# Stepwise edits to a minibinder against a bacterial killer protein

The target is a bacterial killer protein.

Target sequence: MSIRSFASKATETLFRTGRHKDFSGIAKVAVRKLDMLEAATVLQDLRSPPANHLEALKGDRAGQHSIRINDQFRICFIWGSSGPEQVEIVDYH

Starting minibinder sequence: DREEEAEAFFALGVRIYERVRERRGSAAGVEALEDWLEDLRDFGEDDYRFLLSSPHKRRFLSFVREQRAALR

The predicted pose of the binder on its target:
């Protein structure tokens, strides 16, 4: 389902253009994961491939999910009824 | 169900191709298909073996070949 909203302009720029200075080392992988997020029709689609490590988040991000880009970065999002919302790349280091 | 999982995996790959093609053109779309084939290596050995033998994989590979040939 199409991505409905982004929580950061940097993530939106990366998705729309394929490049952003904050994400230069991960741009290709990050865009592939964002394309996957847009193509998914049910949340369970994101369990494949298993390296996504689809996770329901807790605490300050309760109600969100994440999929892994690498050891440092994840994509966080709300899985809304009309598509992913508040999509952002988050640095977990 | 393992067969439903295989169908869903390869169907997602085709949908990714369609979205990438719309946004970035056919060459980028084919690259996304090829990258999706590499993601098969993220599965465990038993799951990987099942996916390799699935008729959905054969149809997916035919699709990739067709799209790659159309670029050339």
């Amino acid at each position: 389902m199409s991505i409905r909203s982004f929580a950061s302009k940097a993530t939106e720029t990366l998705f729309r253009t394929g490049r952003h200075k904050d994400f230069s080392g991960i741009a290709k992988v990050a865009v592939r994961k964002l394309d996957m997020l847009e193509a998914a029709t049910v949340l369970q689609d994101l369990r494949s491939p298993p390296a996504n490590h689809l996770e329901a988040l807790k605490g300050d991000r309760a109600g969100q999910h994440s999929i892994r880009i690498n050891d440092q970065f994840r994509i966080c999002f709300i899985w809304g009824s009309s598509g992913p919302e508040q999509v952002e790349i988050v640095d977990y280091h | 169900d393992r067969e439903e999982e295989a169908e869903a995996f390869f169907a997602l790959g085709v949908r990714i191709y369609e979205r990438v093609r719309e946004r970035r053109g056919s060459a980028a779309g084919v690259e996304a298909l090829e990258d999706w084939l590499e993601d098969l290596r993220d599965f465990g050995e038993d799951d990987y073996r099942f996916l390799l033998s699935s008729p959905h994989k054969r149809r997916f590979l035919s699709f990739v070949r067709e799209q790659r040939a159309a670029l050339r």

The structures and binding effects described here all come from computation, not from measurement.

## D42S

D42S seems to enhance predicted affinity, and the edited design becomes the parent sequence. In binder helix 2, D42 rests against target P49 and A51, whereas the smaller serine only grazes target P49 and P50. Elsewhere, binder R19 gains a hydrogen bond to target S2. The benefit may come from that bond, or from removing a charge that is poorly accommodated beside a nonpolar patch.

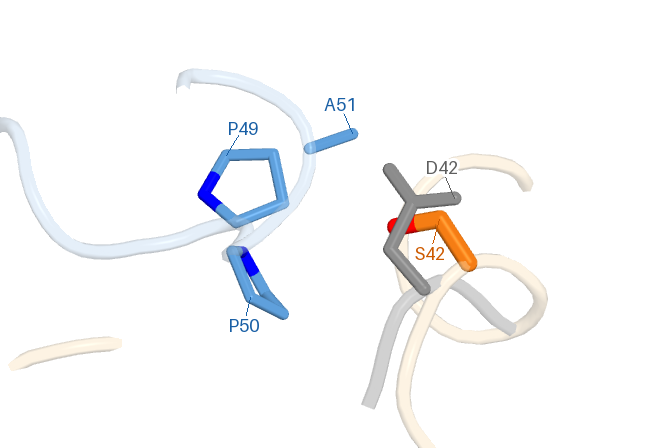
D42S beside target P49, P50 and A51, with the old side chain in gray, the new one in orange and target residues in blue. Dashes in these pictures mark polar contacts in a single prediction; a bond that most other predictions lack is treated as absent in the text.

## R23E

This step evaluates R23E, and the resulting design is predicted to bind far more loosely than the parent sequence. In binder helix 1, R23 lies against target F15 and forms a salt bridge with target E38. With glutamate there, the binder cannot be placed reliably on the target. Repulsion from target E38 is a plausible cause, and the edit is dropped.

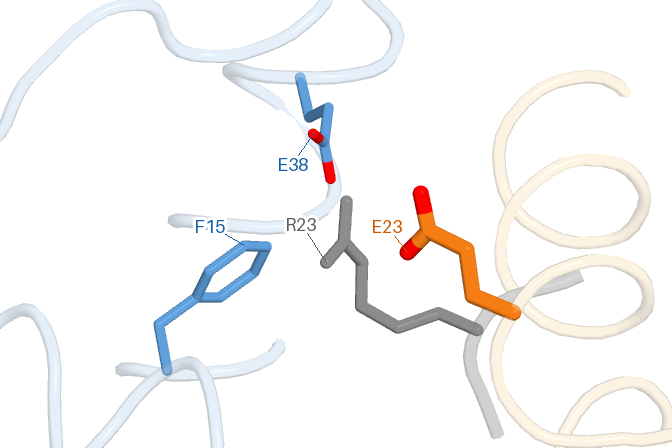
R23E with target F15 and E38.

## R19K

The likely effect of R19K is that computed binding gets neither stronger nor weaker. In binder helix 1, R19 hydrogen-bonds to target S2 and touches target A39. Lysine gives up the hydrogen bond but keeps the positive charge and lies against target E38 and A39, while binder D35 gains a backbone hydrogen bond with target R32. These changes may offset one another. R19 is retained.

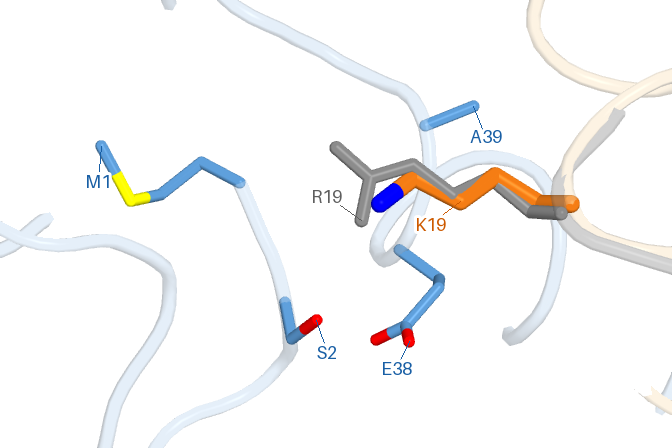
R19K with target M1, S2, E38 and A39.

## L12M, R19H and D35N

The predicted affinity conferred by L12M, R19H and D35N trails that of the parent sequence by a wide margin. In binder helix 1, M12 contacts target M36, A39 and A40, where leucine contacts A39 and D45, and H19 hydrogen-bonds to target E38 instead of S2. In helix 2, N35 stays against target R32 without the salt bridge.

Binder F9 gains contact with target P49, but binder R15 loses its hydrogen bond to the target A39 backbone and its contact with target T41. That disturbance may contribute, although no single edit can be blamed. None is kept.

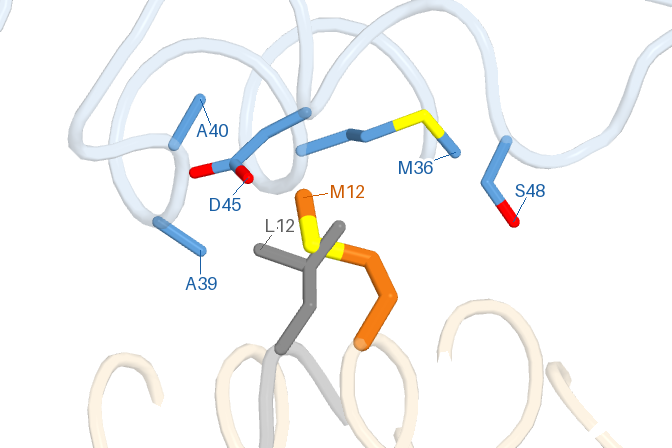
L12M with target M36, A39, A40, D45 and S48.

## L12E

L12E seems to leave modelled affinity intact. Glutamate loses the leucine's contact with target A39 and sits against target D45, bringing like charges together. Elsewhere, binder R24 gains a hydrogen bond to the target F15 backbone, and binder W36 reaches target S48. These additions may compensate for the unfavorable charge pairing. The parent sequence keeps L12.

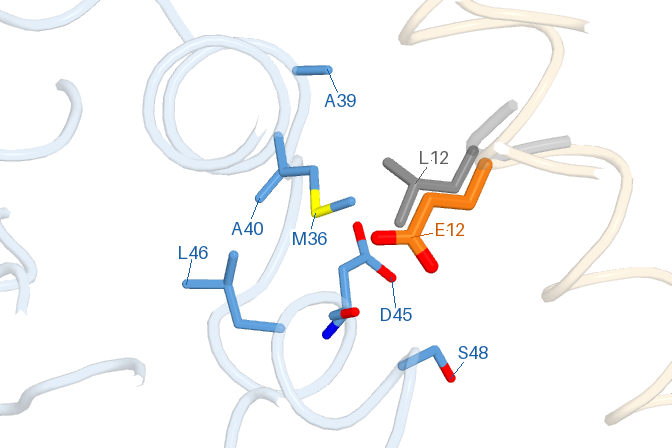
L12E with target M36, A39, A40, D45, L46 and S48.

## R23L

With R23L under evaluation, the design is predicted to be a looser binder than the parent sequence. Leucine still touches target F15 and E38, and binder R19 gains contact with E38, but the salt bridge from position 23 is gone. Taken with R23E, this suggests that nonpolar contact alone is not enough and that a positive charge suits this partly acidic surface. R23 stays.

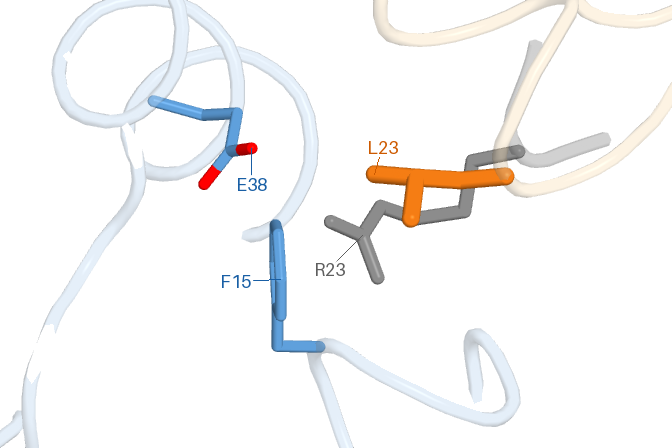
R23L with target F15 and E38.

## R24I, W36K and D39L

The expected effect of R24I, W36K and D39L together is that binding gets much weaker. The variant has no dependable bound arrangement, so only the old contacts are informative. In the parent sequence, R24 of helix 1 pairs with target D35, while D39 of helix 2 pairs with target R32 and touches target P49. Binder W36 lies against target M36 and P49. The edits remove complementary charges and put a charge on a nonpolar patch, any of which could matter. All are discarded.

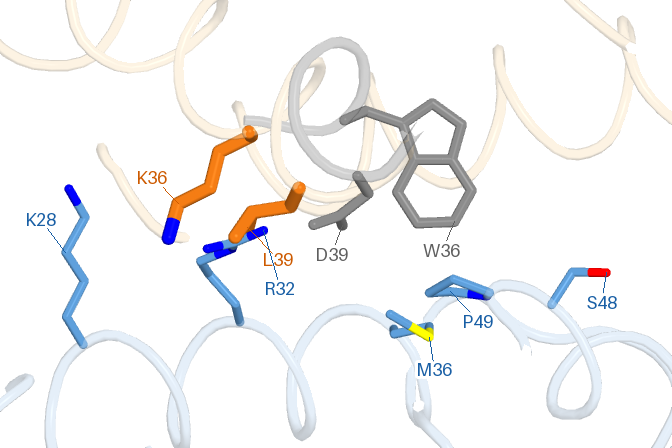
D39L and W36K, with the variant laid onto the parent's pose, near target K28, R32, M36, S48 and P49.

## L12H

The predicted affinity conferred by L12H far exceeds that of the parent sequence. Histidine keeps the leucine's contacts with target A39 and D45, adds target M36 and A40, and hydrogen-bonds to the M36 backbone. Along the same helix, binder I16 gains contact with target D35, and binder R19 with target E38. The compact ring appears to fill this site while offering a polar nitrogen to the target backbone, which leucine cannot do. L12H joins D42S in the parent sequence.

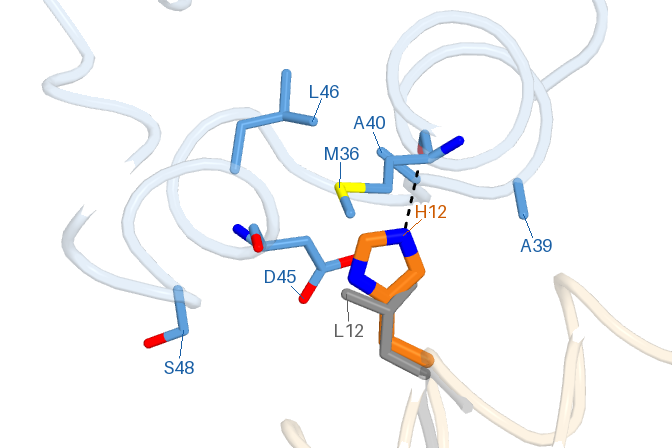
L12H with target M36, A39, A40, D45, L46 and S48.

## F43R

F43R seems to diminish predicted affinity sharply. F43, in the loop after binder helix 2, lies against target P49 and P50, while arginine makes only glancing contact with target P49 and A51. Binder R19 also loses a salt bridge with target E38. Proline rings present a nonpolar surface, which probably suits phenylalanine much better than a flexible, charged side chain. The edit is not carried forward.

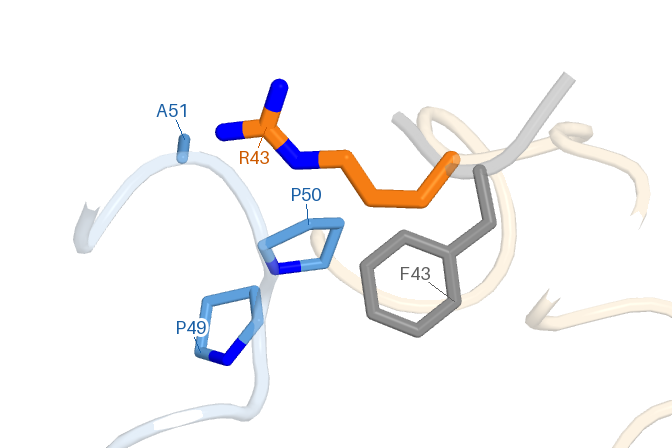
F43R with target P49, P50 and A51.

## D35R, D47T and S62A

This step tests D35R, D47T and S62A, and the result is modelled to bind about as tightly as the parent sequence. Binder R35 still touches target R32, but like charges replace the salt bridge, and binder E31 loses its pairing with target K28. Binder positions 47 in helix 3 and 62 in helix 4 have no persistent target contact before or after. The lost bridges may contribute little, although compensation among the edits is possible. The parent sequence is unchanged.

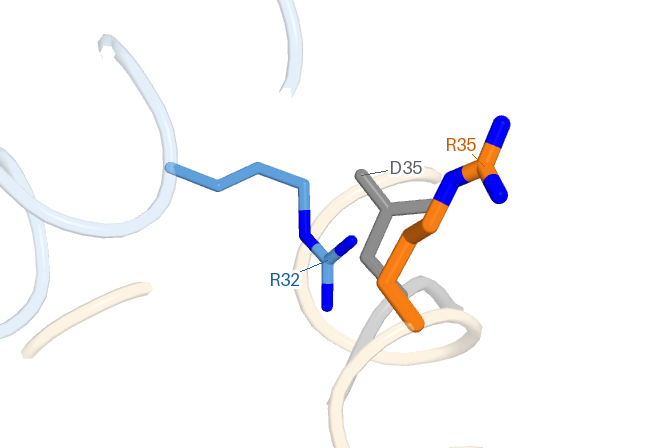
Binder edit D35R with target R32.

## R15Y, R24A and F43Y

The likely effect of R15Y, R24A and F43Y is that computed binding gets far weaker. In the parent sequence, R15 of helix 1 hydrogen-bonds to the target A39 backbone, touches target T41 and forms a salt bridge with target D45. Binder R24 pairs with target D35, and binder F43 covers target P49 and P50. The variant's position on the target is too uncertain to assign new contacts. Losing the arginines is a plausible cause, but the edits cannot be separated, and none is adopted.

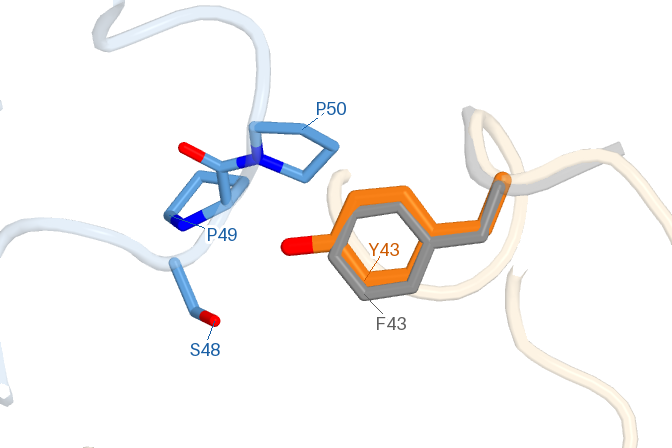
F43Y, with the variant laid onto the parent's pose, near target S48, P49 and P50.

## E66R

The predicted affinity conferred by E66R roughly equals that of the parent sequence. Position 66 is in binder helix 4, where neither side chain makes lasting contact with the target. The salt bridge between binder R23 and target E38 disappears without evident cost, suggesting that the value of R23 does not rest on that pairing alone. E66 is retained.

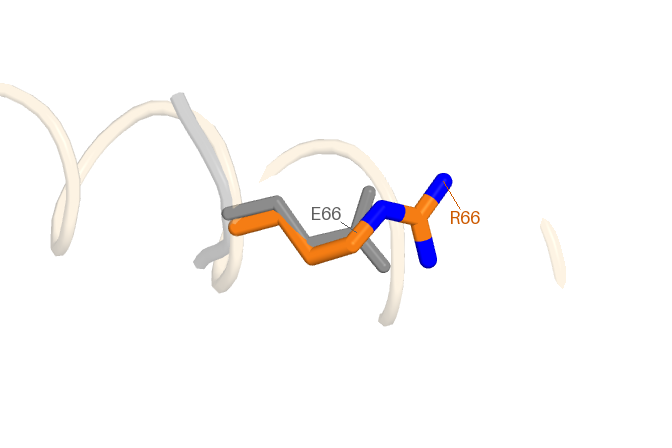
E66R, with no target residue close enough to be drawn.

## F43L

F43L seems to preserve modelled affinity. Leucine stays against target P50 but gives up target P49, and binder R23 gains a salt bridge with target D35. Set beside F43R, the result suggests that this loop position needs a hydrophobic side chain more than it needs an aromatic ring. With no clear gain, the parent sequence keeps F43.

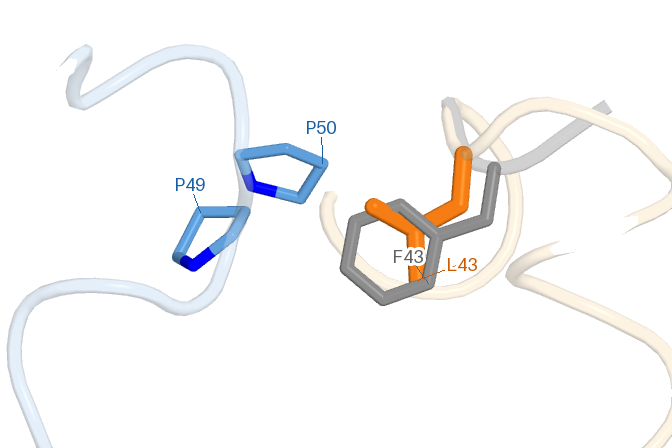
F43L with target P49 and P50.

## H12K

The edit under evaluation is H12K, and it yields a far looser predicted binder than the parent sequence. Lysine hydrogen-bonds to the backbone of target D45 and S48 but abandons target M36, A39 and A40. Binder F9 loses contact with target S48, and binder I16 with target D35, although binder R24 gains a hydrogen bond to the target F15 backbone. New hydrogen bonds apparently cannot replace the fit of the histidine ring. H12 stays.

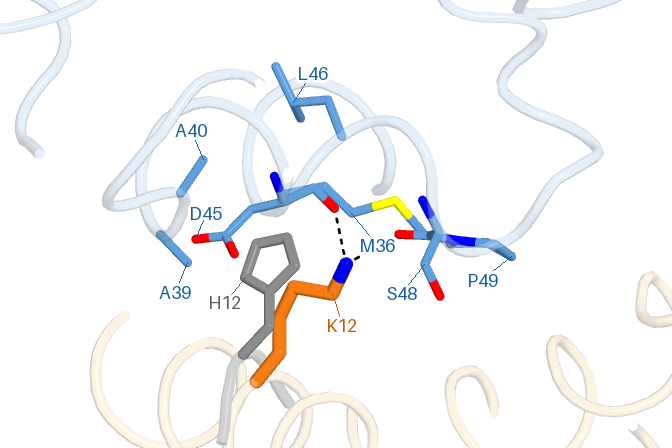
H12K with nearby target residues, including M36, A39, A40, D45 and S48.

## F9T, R15S and R24K

The expected effect of F9T, R15S and R24K is much weaker binding. All lie in binder helix 1, where F9 touches target S48, R15 engages target A39, T41 and D45, and R24 pairs with target D35. No trustworthy bound structure emerges for the variant. Lysine conserves the charge, while threonine and serine may be too short to reach the old partners, but the individual effects are unresolved. The edits are dropped.

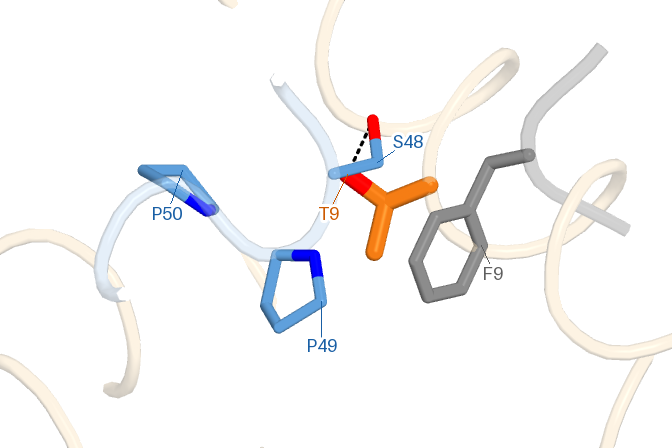
F9T with target S48, P49 and P50.

## D35N

The computed affinity conferred by D35N alone about matches that of the parent sequence. Binder N35 remains against target R32 and loses the salt bridge. This agrees with the step containing D35R and suggests that the bridge is dispensable. It also makes D35N a less likely cause of the loss seen alongside L12M and R19H, although the parent sequence has since changed. Binder D35 is kept.

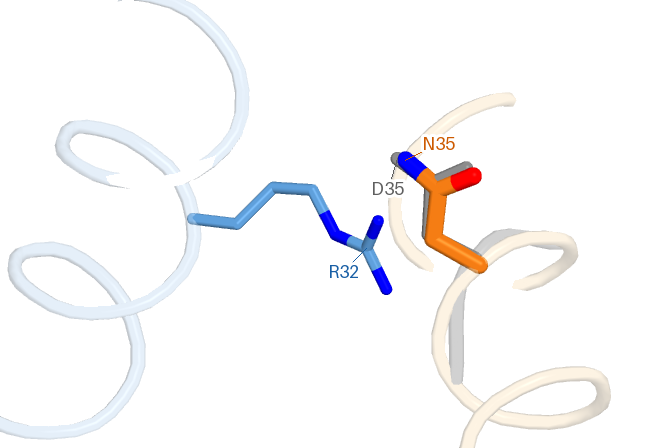
Binder edit D35N with target R32.

## R15T

R15T seems to diminish predicted affinity. Threonine touches target A39 but lacks the arginine's hydrogen bond to that residue's backbone, its contact with target T41 and its salt bridge with target D45. Because the edit is made alone, it points to a contribution from R15 itself, probably through a combination of reach, positive charge and hydrogen bond donors. R15 stays.

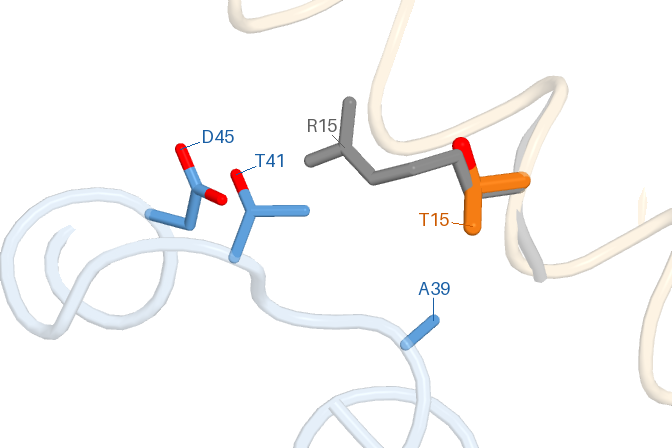
R15T with target A39, T41 and D45.

## F9L, R15Q and I16F

This step combines F9L, R15Q and I16F, and the design is predicted to bind far more loosely than the parent sequence. Binder L9 only brushes target S48, and binder Q15 scarcely reaches target A39 and T41. Binder F16 keeps the isoleucine's contacts with target D35, M36 and A39 and adds target R32.

Elsewhere, binder H12 loses its hydrogen bond and packing with target M36, and binder R19 its bond to target S2. New contacts from binder R24, D35 and S42 to target F15, K28 and A51, respectively, do not compensate. The bulky F16 may shift helix 1, but its effect cannot be separated from the others. None is kept.

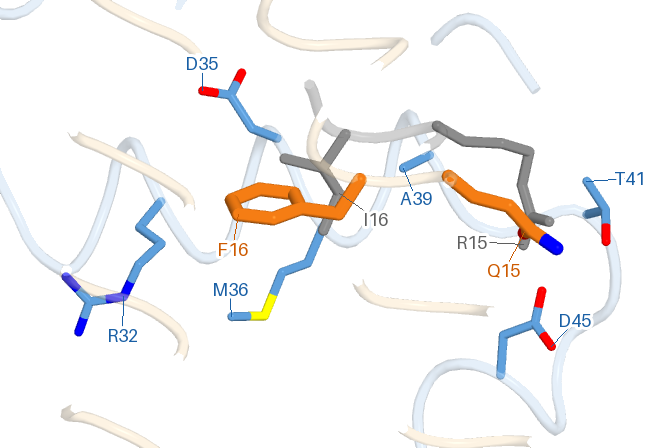
I16F and R15Q with target R32, D35, M36, A39, T41 and D45.

## R2L, K57Y and R72Q

The likely effect of R2L, K57Y and R72Q is that modelled binding gets stronger. The positions lie in binder helix 1, helix 4 and the C-terminal tail, and none contacts the target consistently before or after. Each edit removes a positive charge, but the contacts do not explain the gain, and no one edit can be credited. All are carried forward.

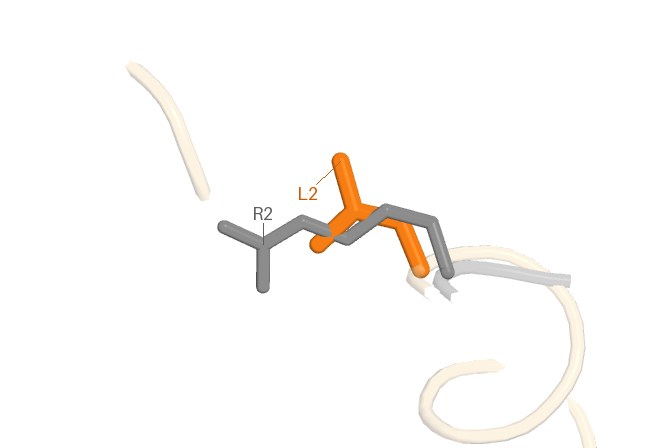
R2L, with no target residue close enough to be drawn.

## Final design: R2L, L12H, D42S, K57Y and R72Q

The best design overall carries these five edits. It is predicted to bind far better than the starting design, and its interface is modelled with confidence.

Final sequence: DLEEEAEAFFAHGVRIYERVRERRGSAAGVEALEDWLEDLRSFGEDDYRFLLSSPHYRRFLSFVREQRAALQ

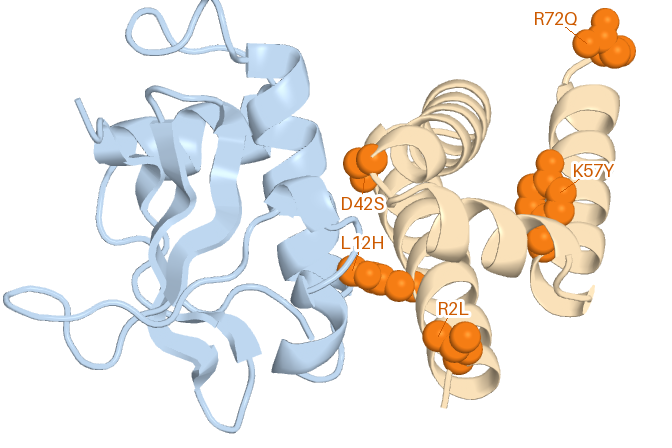
The final complex, with the target in pale blue, the binder in pale orange and side chains that differ from the start as orange spheres.

## What the predictions favor

The predictions favor a binder whose helix 1 lies along target D35 to D45. Histidine is the best residue tried at binder position 12, where in the final model it fits against target M36, A39, A40 and D45 and hydrogen-bonds to the backbone of M36 and D45. Binder I16 and V20 supply aliphatic packing nearby.

Long, positive side chains are favored around this core. Single edits support arginine at binder position 15, facing target A39, T41 and D45, and at position 23, beside target F15. Binder R19 pairs with target E38 and tolerates lysine. Binder R24 pairs with target D35, and binder D39 with target R32, though both are tested only in combined edits.

Around target S48, P49 and P50, the models favor hydrophobic cover from binder F9, W36 and F43. Leucine also serves at position 43, the only one of these tested alone, and serine is preferred to aspartate at position 42. Binder positions 35, 47, 62 and 66 appear tolerant.

The predictions argue against lysine at binder position 12, a short side chain at 15, an acidic or aliphatic residue at 23, arginine at 43, and replacing several of the main interface residues at once.